# Binding a helical surface on a Sphingobacterium mobile element protein

The site on this mobile element protein from Sphingobacterium posed a mixed chemical problem. Leucine, isoleucine and alanine side chains offered a greasy surface, but histidine, asparagine and glutamine lay right beside them. A binder had to cover the hydrocarbon without leaving those polar groups short of partners.

Target sequence: MLARLSTLDFITRKENIIVNGASGVGKSHLAQALGNQACLSGLKTLYCITARLFKKLKLSRVDGTYLKELEKLIRTDLLILDDFGLQAFDNQDRETLMDIIDDRHGRKSTIISSQIPVSAWYEIIGGEGTIADAILDRIVNSSHRIDLKGLSLRKGILKQE

Starting minibinder: MTLAEKLDKFFSENDGKFKAFAAWGQILEEEGDPESEEAKRYHREYGQFTADFLKEFFKIMRDNQ

Predicted starting complex, target first:
């Protein structure tokens, strides 16, 4: 099951990948290697450090280029968001994240790498009402989970807490 | 060796090769066009390395359930 990820089948299927790990450059290496293979297959691919991307997009709202920059992200066959969850999200960040994810859901593939476990992402995204739930449903549904601490959740980890 | 120890070793052994690998930010700055001659050369130069890296990574994951 996980071995099919190296064939890039998840991109054809419009599925996501979530890579979790407590530390190390391995998450970034894995995401970059998948990105390189996607480029060799002729797929449009963008690699972003998440905090830097969101800072760039905040500036793009001020200089009037936000929709242009957002369109690049939405149309990319493979978008890689590295180091997700290292900063708290303000209201504008949540809107930006939803703008990216909503139009990509079911249409394009996203790799998200994070040292923060998915169970904690709800609080990190935050916000009022159900916005965090809506964002997470779009990210996590149809995602493959890779846990670099040893066990894949997709492989039926029976005794894991 | 535990899975965590195998992965740590594997990533450490490959770290130097990834440092020689250009940042993906350059692809974005070059308009992200995989058909440009520069992008094609870049991806071909590292394509075998990343293919071998992925093959070995997923072998490690598979062999450790």
């Amino acid at each position: 099951m996980l071995a099919r990820l190296s064939t890039l089948d998840f991109i054809t299927r419009k599925e996501n990948i979530i890579v979790n790990g407590a530390s190390g450059v391995g998450k970034s290496h894995l995401a970059q290697a998948l990105g390189n293979q996607a480029c060799l297959s002729g797929l449009k691919t963008l690699y972003c450090i998440t905090a830097r991307l969101f800072k760039k997009l905040k500036l793009s709202r001020v200089d009037g280029t936000y929709l242009k920059e957002l369109e690049k992200l939405i149309r990319t066959d493979l978008l890689i968001l590295d180091d997700f969850g290292l900063q708290a999200f303000d209201n504008q960040d949540r809107e930006t994240l939803m703008d990216i994810i909503d139009d990509r859901h079911g249409r394009k593939s996203t790799i998200i790498s994070s040292q923060i476990p998915v169970s904690a992402w709800y609080e990190i995204i935050g916000g009022e009402g159900t916005i965090a739930d809506a964002i997470l449903d779009r990210i996590v549904n149809s995602s493959h989970r890779i846990d670099l601490k040893g066990l894949s959740l997709r492989k039926g980890i029976l005794k894991q807490e | 060796m535990t899975l965590a120890e195998k992965l740590d070793k594997f990533f450490s052994e490959n770290d130097g090769k990834f440092k020689a690998f250009a940042a993906w930010g350059q692809i974005l700055e070059e308009e992200g066009d995989p058909e440009s001659e520069e992008a094609k050369r870049y991806h071909r130069e590292y394509g075998q390395f990343t293919a071998d890296f992925l093959k070995e990574f997923f072998k490690i994951m598979r062999d450790n359930q």

All structures and outcomes here came from prediction, and no affinity was measured.

The 65-residue binder used two helices. On the first, F11 met target G26 and L148, while D15 hydrogen-bonded to target H29. On the second, T50 hydrogen-bonded to target N36 and Q37, followed by a hydrophobic run of F53, L54, F57 and F58. A script chose the substitutions, applying each round to the current lead, the best design up to that point.

## The second helix and the periphery

Round 1 tried F57S/F58V. Binder F57 had rested on target L30, I146 and L148, and F58 on target L2, A3, L5, S6 and I146. The pair yielded a looser predicted binder and was dropped. The pose shifted, with S57 only grazing target L2 and L30, and V58 reaching just L2 and A3. Removing both rings probably left too little bulk to cover this hydrophobic patch.

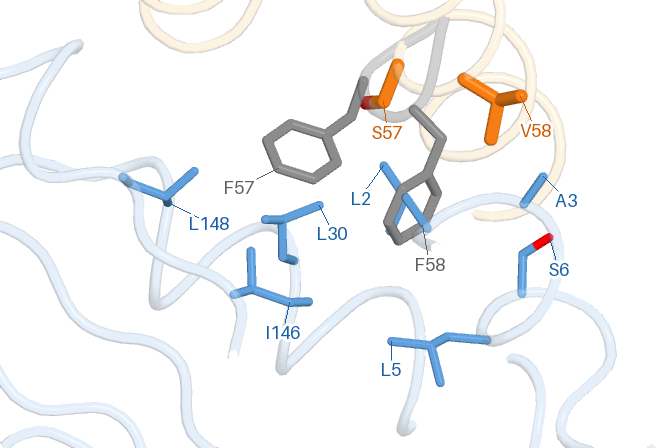
F57S/F58V near target L2, L30, I146 and L148, with old side chains gray, new ones orange and target residues blue. Dashes in these pictures mark polar contacts in a single prediction; the text counts only contacts that most of the models share.

Round 2 introduced E31R/E35D, in the first helix and the following loop, where neither glutamate had a steady target contact. Predicted affinity improved, and this became the current lead. The new residues also stayed clear of the target, although binder Y46 gained a backbone hydrogen bond to target N36. The local contacts did not explain the gain, and neither substitution could be credited alone.

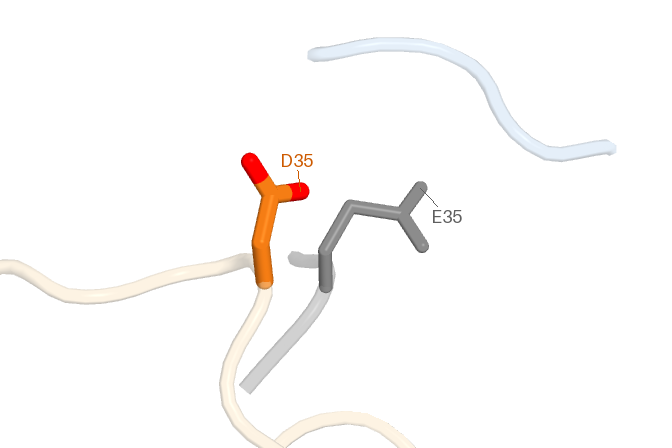
E35D, with the old binder laid onto the new pose and no target residue near enough to draw.

Round 3 made M61F, at a second-helix methionine that touched target L2. It shifted modelled binding unfavorably and was not kept. The phenylalanine reached target I146 as well as L2, but the hydrogen bond from binder Y46 to target N36 disappeared. A rigid ring here may have disturbed how the rest of the helix sat.

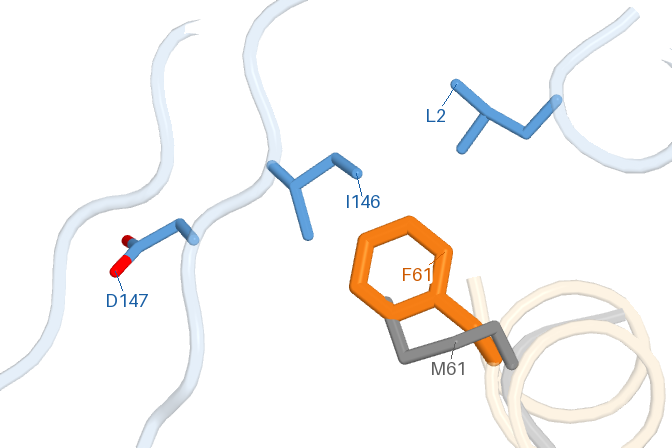
M61F beside target L2, I146 and D147.

Round 4 combined F53M/F58R. Binder F53 had lain against target H29 and A33, and F58 against target L2, L5, S6 and I146. The result was a binder predicted to be about equivalent to the current lead, which stayed in place. M53 contacted target H29 and L30, while R58 kept L2 and hydrogen-bonded to S6. Methionine plausibly supplied enough hydrophobic bulk, and arginine could offer both an aliphatic stem and a polar tip.

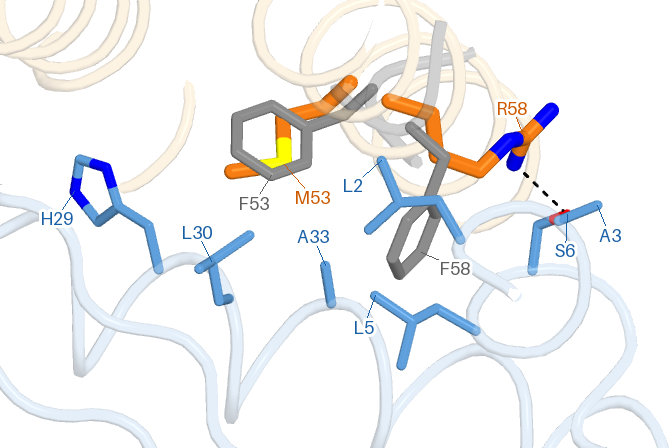
F53M/F58R among target L2, S6, H29, L30 and A33.

## Around target H29 and A33

Round 5 tested F18L/F21N on the first helix, where F18 had covered target H29 and A33, and F21 had met target Q32 and N36. Computed affinity declined, so the pair was set aside. L18 retained only H29, and N21 merely brushed Q32, A33 and N36. New contacts elsewhere, including a salt bridge from binder E29 to target R52, apparently could not make up for the lost aromatic surface.

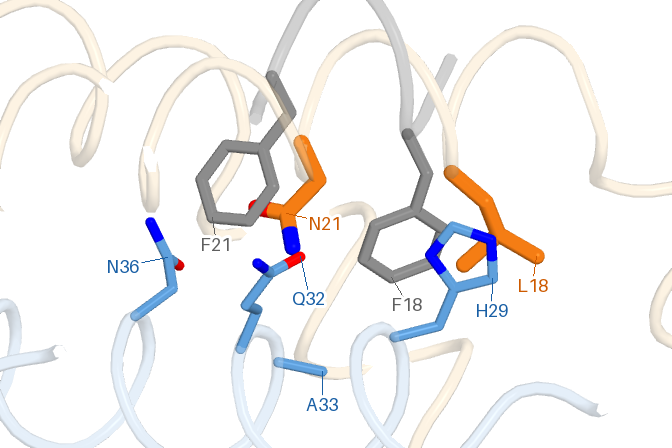
F18L/F21N facing target H29, Q32, A33 and N36.

Round 6 placed F53D alone at the ring lying on target H29 and A33. Predicted binding shifted sharply for the worse, and the variant was discarded. No reliable pose emerged. Since methionine had been tolerated here in round 4, the likely trouble was burying a short, charged side chain where a sizeable nonpolar one had been.

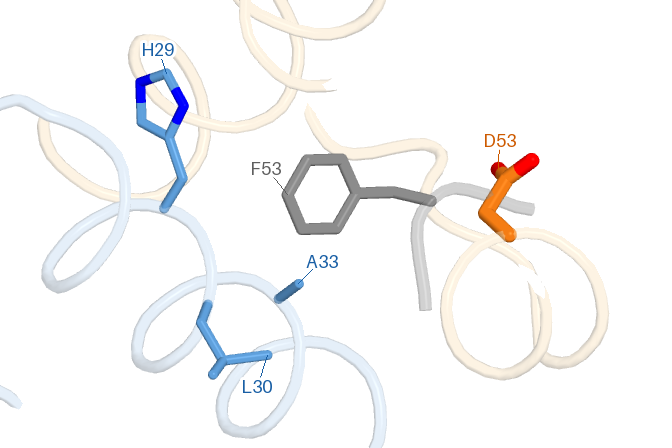
F53D laid onto the earlier design's pose, near target H29, L30 and A33.

Round 7 paired F11M/F18R, replacing the ring against target G26 and L148 and the ring against target H29 and A33. This gave a far looser binder in the prediction and went no further. The complex could not be modelled with confidence. The first helix had probably lost much of its hydrophobic footing, though the two effects could not be separated.

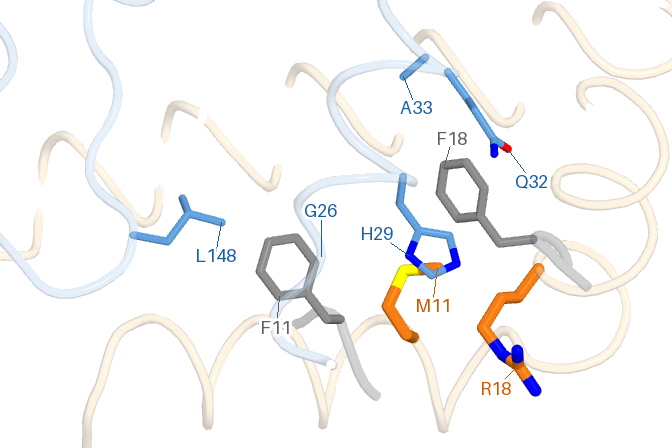
F11M/F18R with target G26, H29, Q32, A33 and L148.

Round 8 tried F18I/F53A, changing two rings that converged on target H29 and A33 from different helices. Expected affinity fell steeply, and the current lead stood. Again there was no dependable pose. Alanine removes most of a side chain and isoleucine lacks a flat face, so together they may have left a hollow over this patch.

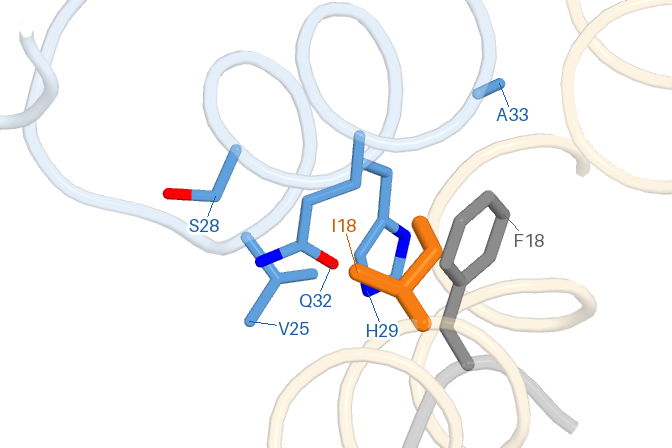
F18I laid onto the earlier design's pose, near target V25, S28, H29, Q32 and A33.

## Along the first helix

Round 9 made E5D/F21V. Binder E5 had no steady partner on the target, whereas F21 touched Q32 and N36. The pair moved predicted binding in the unfavorable direction and was rejected. Neither new residue held a target contact, and binder H43 and R44 lost interactions with target N36 and L40, respectively. Both designs that shrank F21 had now fared worse, suggesting a use for its bulk, but each carried another substitution.

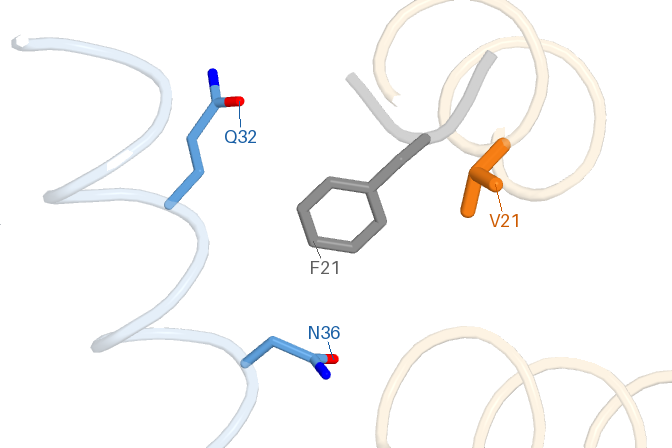
F21V opposite target Q32 and N36.

Round 10 brought F10L/W24R, at two aromatic positions without steady target contacts. It yielded a tighter predicted binder, which became the current lead. L10 and R24 made no lasting contact either. Elsewhere, binder D8 formed a salt bridge with target R154 and binder Y46 settled against target N36, while F21 left Q32 and N36. The effect seemed indirect, and those F21 contacts were evidently dispensable.

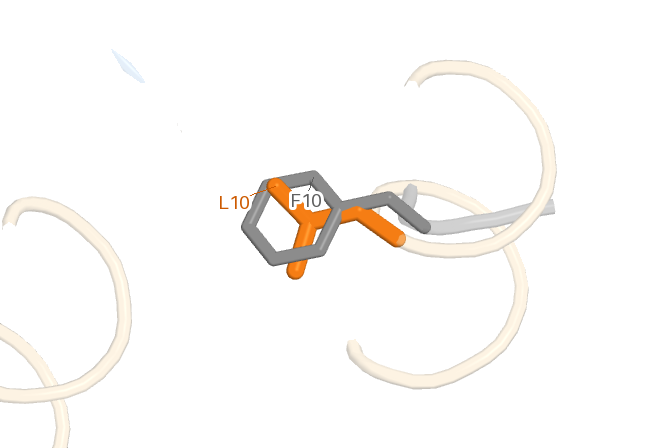
F10L, with no target residue close enough to be drawn.

Round 11 tested L3V/L7Y. In the current lead, L3 had no steady contact and L7 only skimmed target L148 and L151. Modelled affinity held about steady, and the pair was not adopted. V3 remained free and Y7 lay against target L148, but the salt bridge to target R154 was lost, as was binder F58's contact with target L2. Gains and losses may have cancelled.

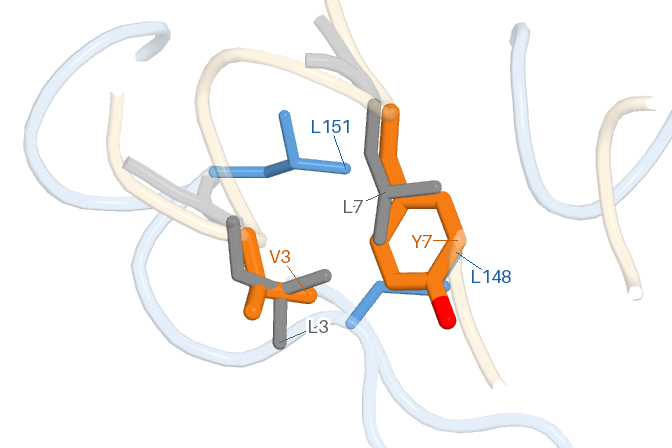
L3V/L7Y near target L148 and L151.

## Around target L30, L34 and Q37

Round 12 combined F18Y/L54S. Binder F18 now touched only target H29, while L54 sat on target A33, L34 and Q37. Predicted binding shifted strongly downward, and the pair was abandoned. With no trustworthy pose, contacts could not be assigned. Serine would have stripped nonpolar cover from the middle of the interface, though the tyrosine hydroxyl might also have interfered.

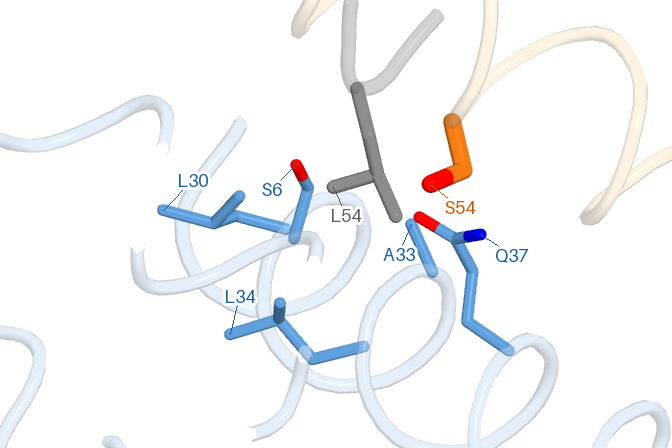
L54S near target S6, L30, A33, L34 and Q37.

Round 13 tried E5Y/L54K, changing a glutamate that grazed target R154 and the same leucine on target A33, L34 and Q37. The design was computed to be a much looser binder and was left behind. It too lacked a convincing pose. Lysine would bring a charge into a largely nonpolar seat. Both polar replacements of L54 were consistent with a need for hydrophobic packing, although neither was tested alone.

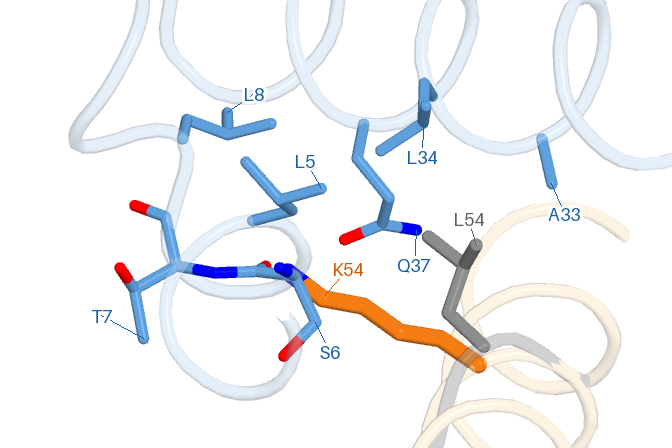
L54K laid onto the earlier design's pose, near target S6, A33, L34 and Q37.

Round 14 made F57W, enlarging the ring that lay on target L30 and L148. Predicted affinity declined, and phenylalanine stayed. W57 touched target L2, L5, L30 and I146 but no longer L148, and the salt bridge to target R154 went too. Taken with the serine of round 1, this suggested a space suited to phenylalanine's size and shape.

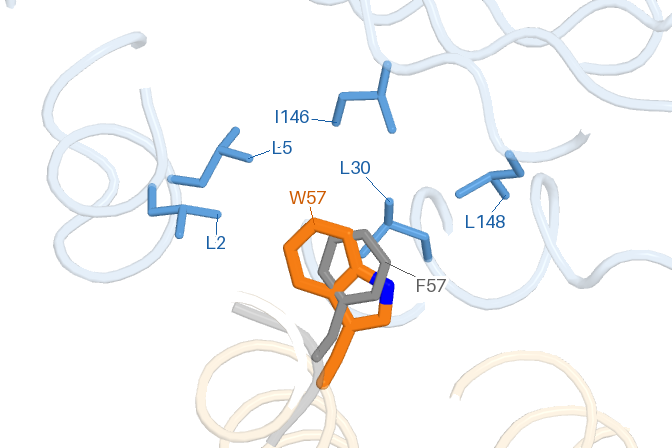
F57W among target L2, L5, L30, I146 and L148.

## Near target G26 and L148

Round 15 applied L10F, restoring the original residue at a position with no steady target contact. It shifted computed binding favorably and became the current lead. F10 still made no lasting contact, so any benefit may have come from packing within the binder. The salt bridge from binder D8 to target R154 vanished, arguing that it was unnecessary. Only W24R now separated this design from the round 2 lead, which pointed to it as the useful half of round 10.

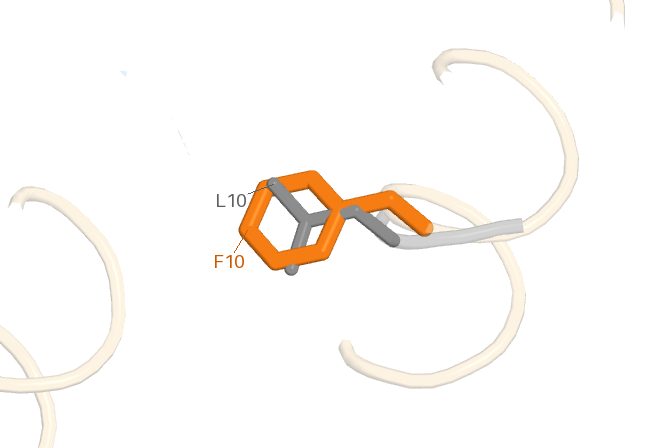
L10F, with no target residue within drawing range.

Round 16 tested F11L, at the ring spanning target G26 and L148. It yielded a weaker predicted binder and was not retained. L11 kept G26 but lost L148, while binder F58 picked up target L30. Glycine leaves an exposed stretch of backbone, and a flat ring probably covered it and reached L148 better than leucine could.

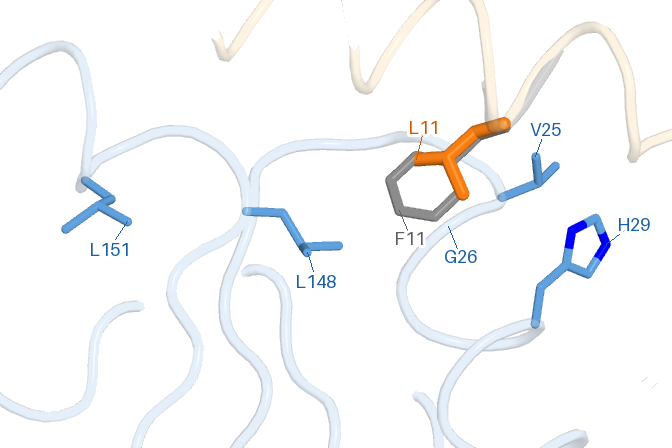
F11L beside target V25, G26, H29, L148 and L151.

## What the site asks of a binder

The best design was the round 15 lead, carrying W24R/E31R/E35D. It had a confidently modelled interface and was predicted to bind far better than the start.

Final minibinder: MTLAEKLDKFFSENDGKFKAFAARGQILEERGDPDSEEAKRYHREYGQFTADFLKEFFKIMRDNQ

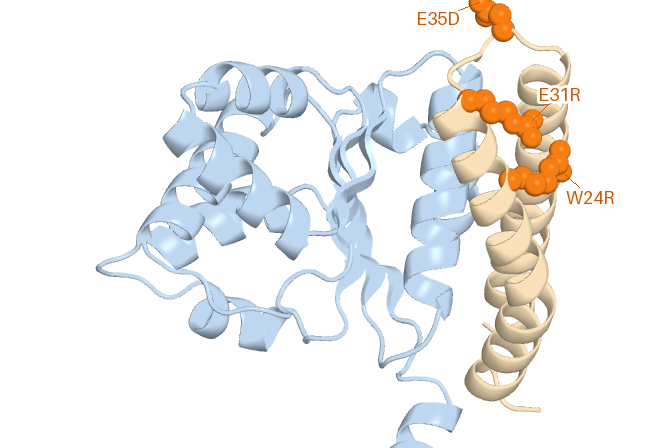
The whole final complex, with the target pale blue, the binder pale orange and side chains that differ from the start as orange spheres.

The predictions favored keeping the hydrophobic core and adjusting its surroundings. None of the retained substitutions steadily touched the target, so the contacts left their benefit unexplained.

Phenylalanine was preferred at binder position 11, over target G26 and L148, and at position 57, against target L30, I146 and L148. Position 53 called for a large nonpolar side chain over target H29, L30 and A33. Paired substitutions also supported F18 against target H29 and L54 against target A33, L34 and Q37. Position 58 looked more accommodating, accepting arginine alongside F53M.

The polar contacts of the final model ran from binder D15 to target H29, from T50 to target N36 and Q37, and from G47 through a backbone hydrogen bond to target Q37. These positions were never varied, so their importance remained untested.

The predictions argued against small or charged residues at binder positions 53 and 54, against removing several rings at once, and against adding bulk at 57 or 61 simply to touch more of the target.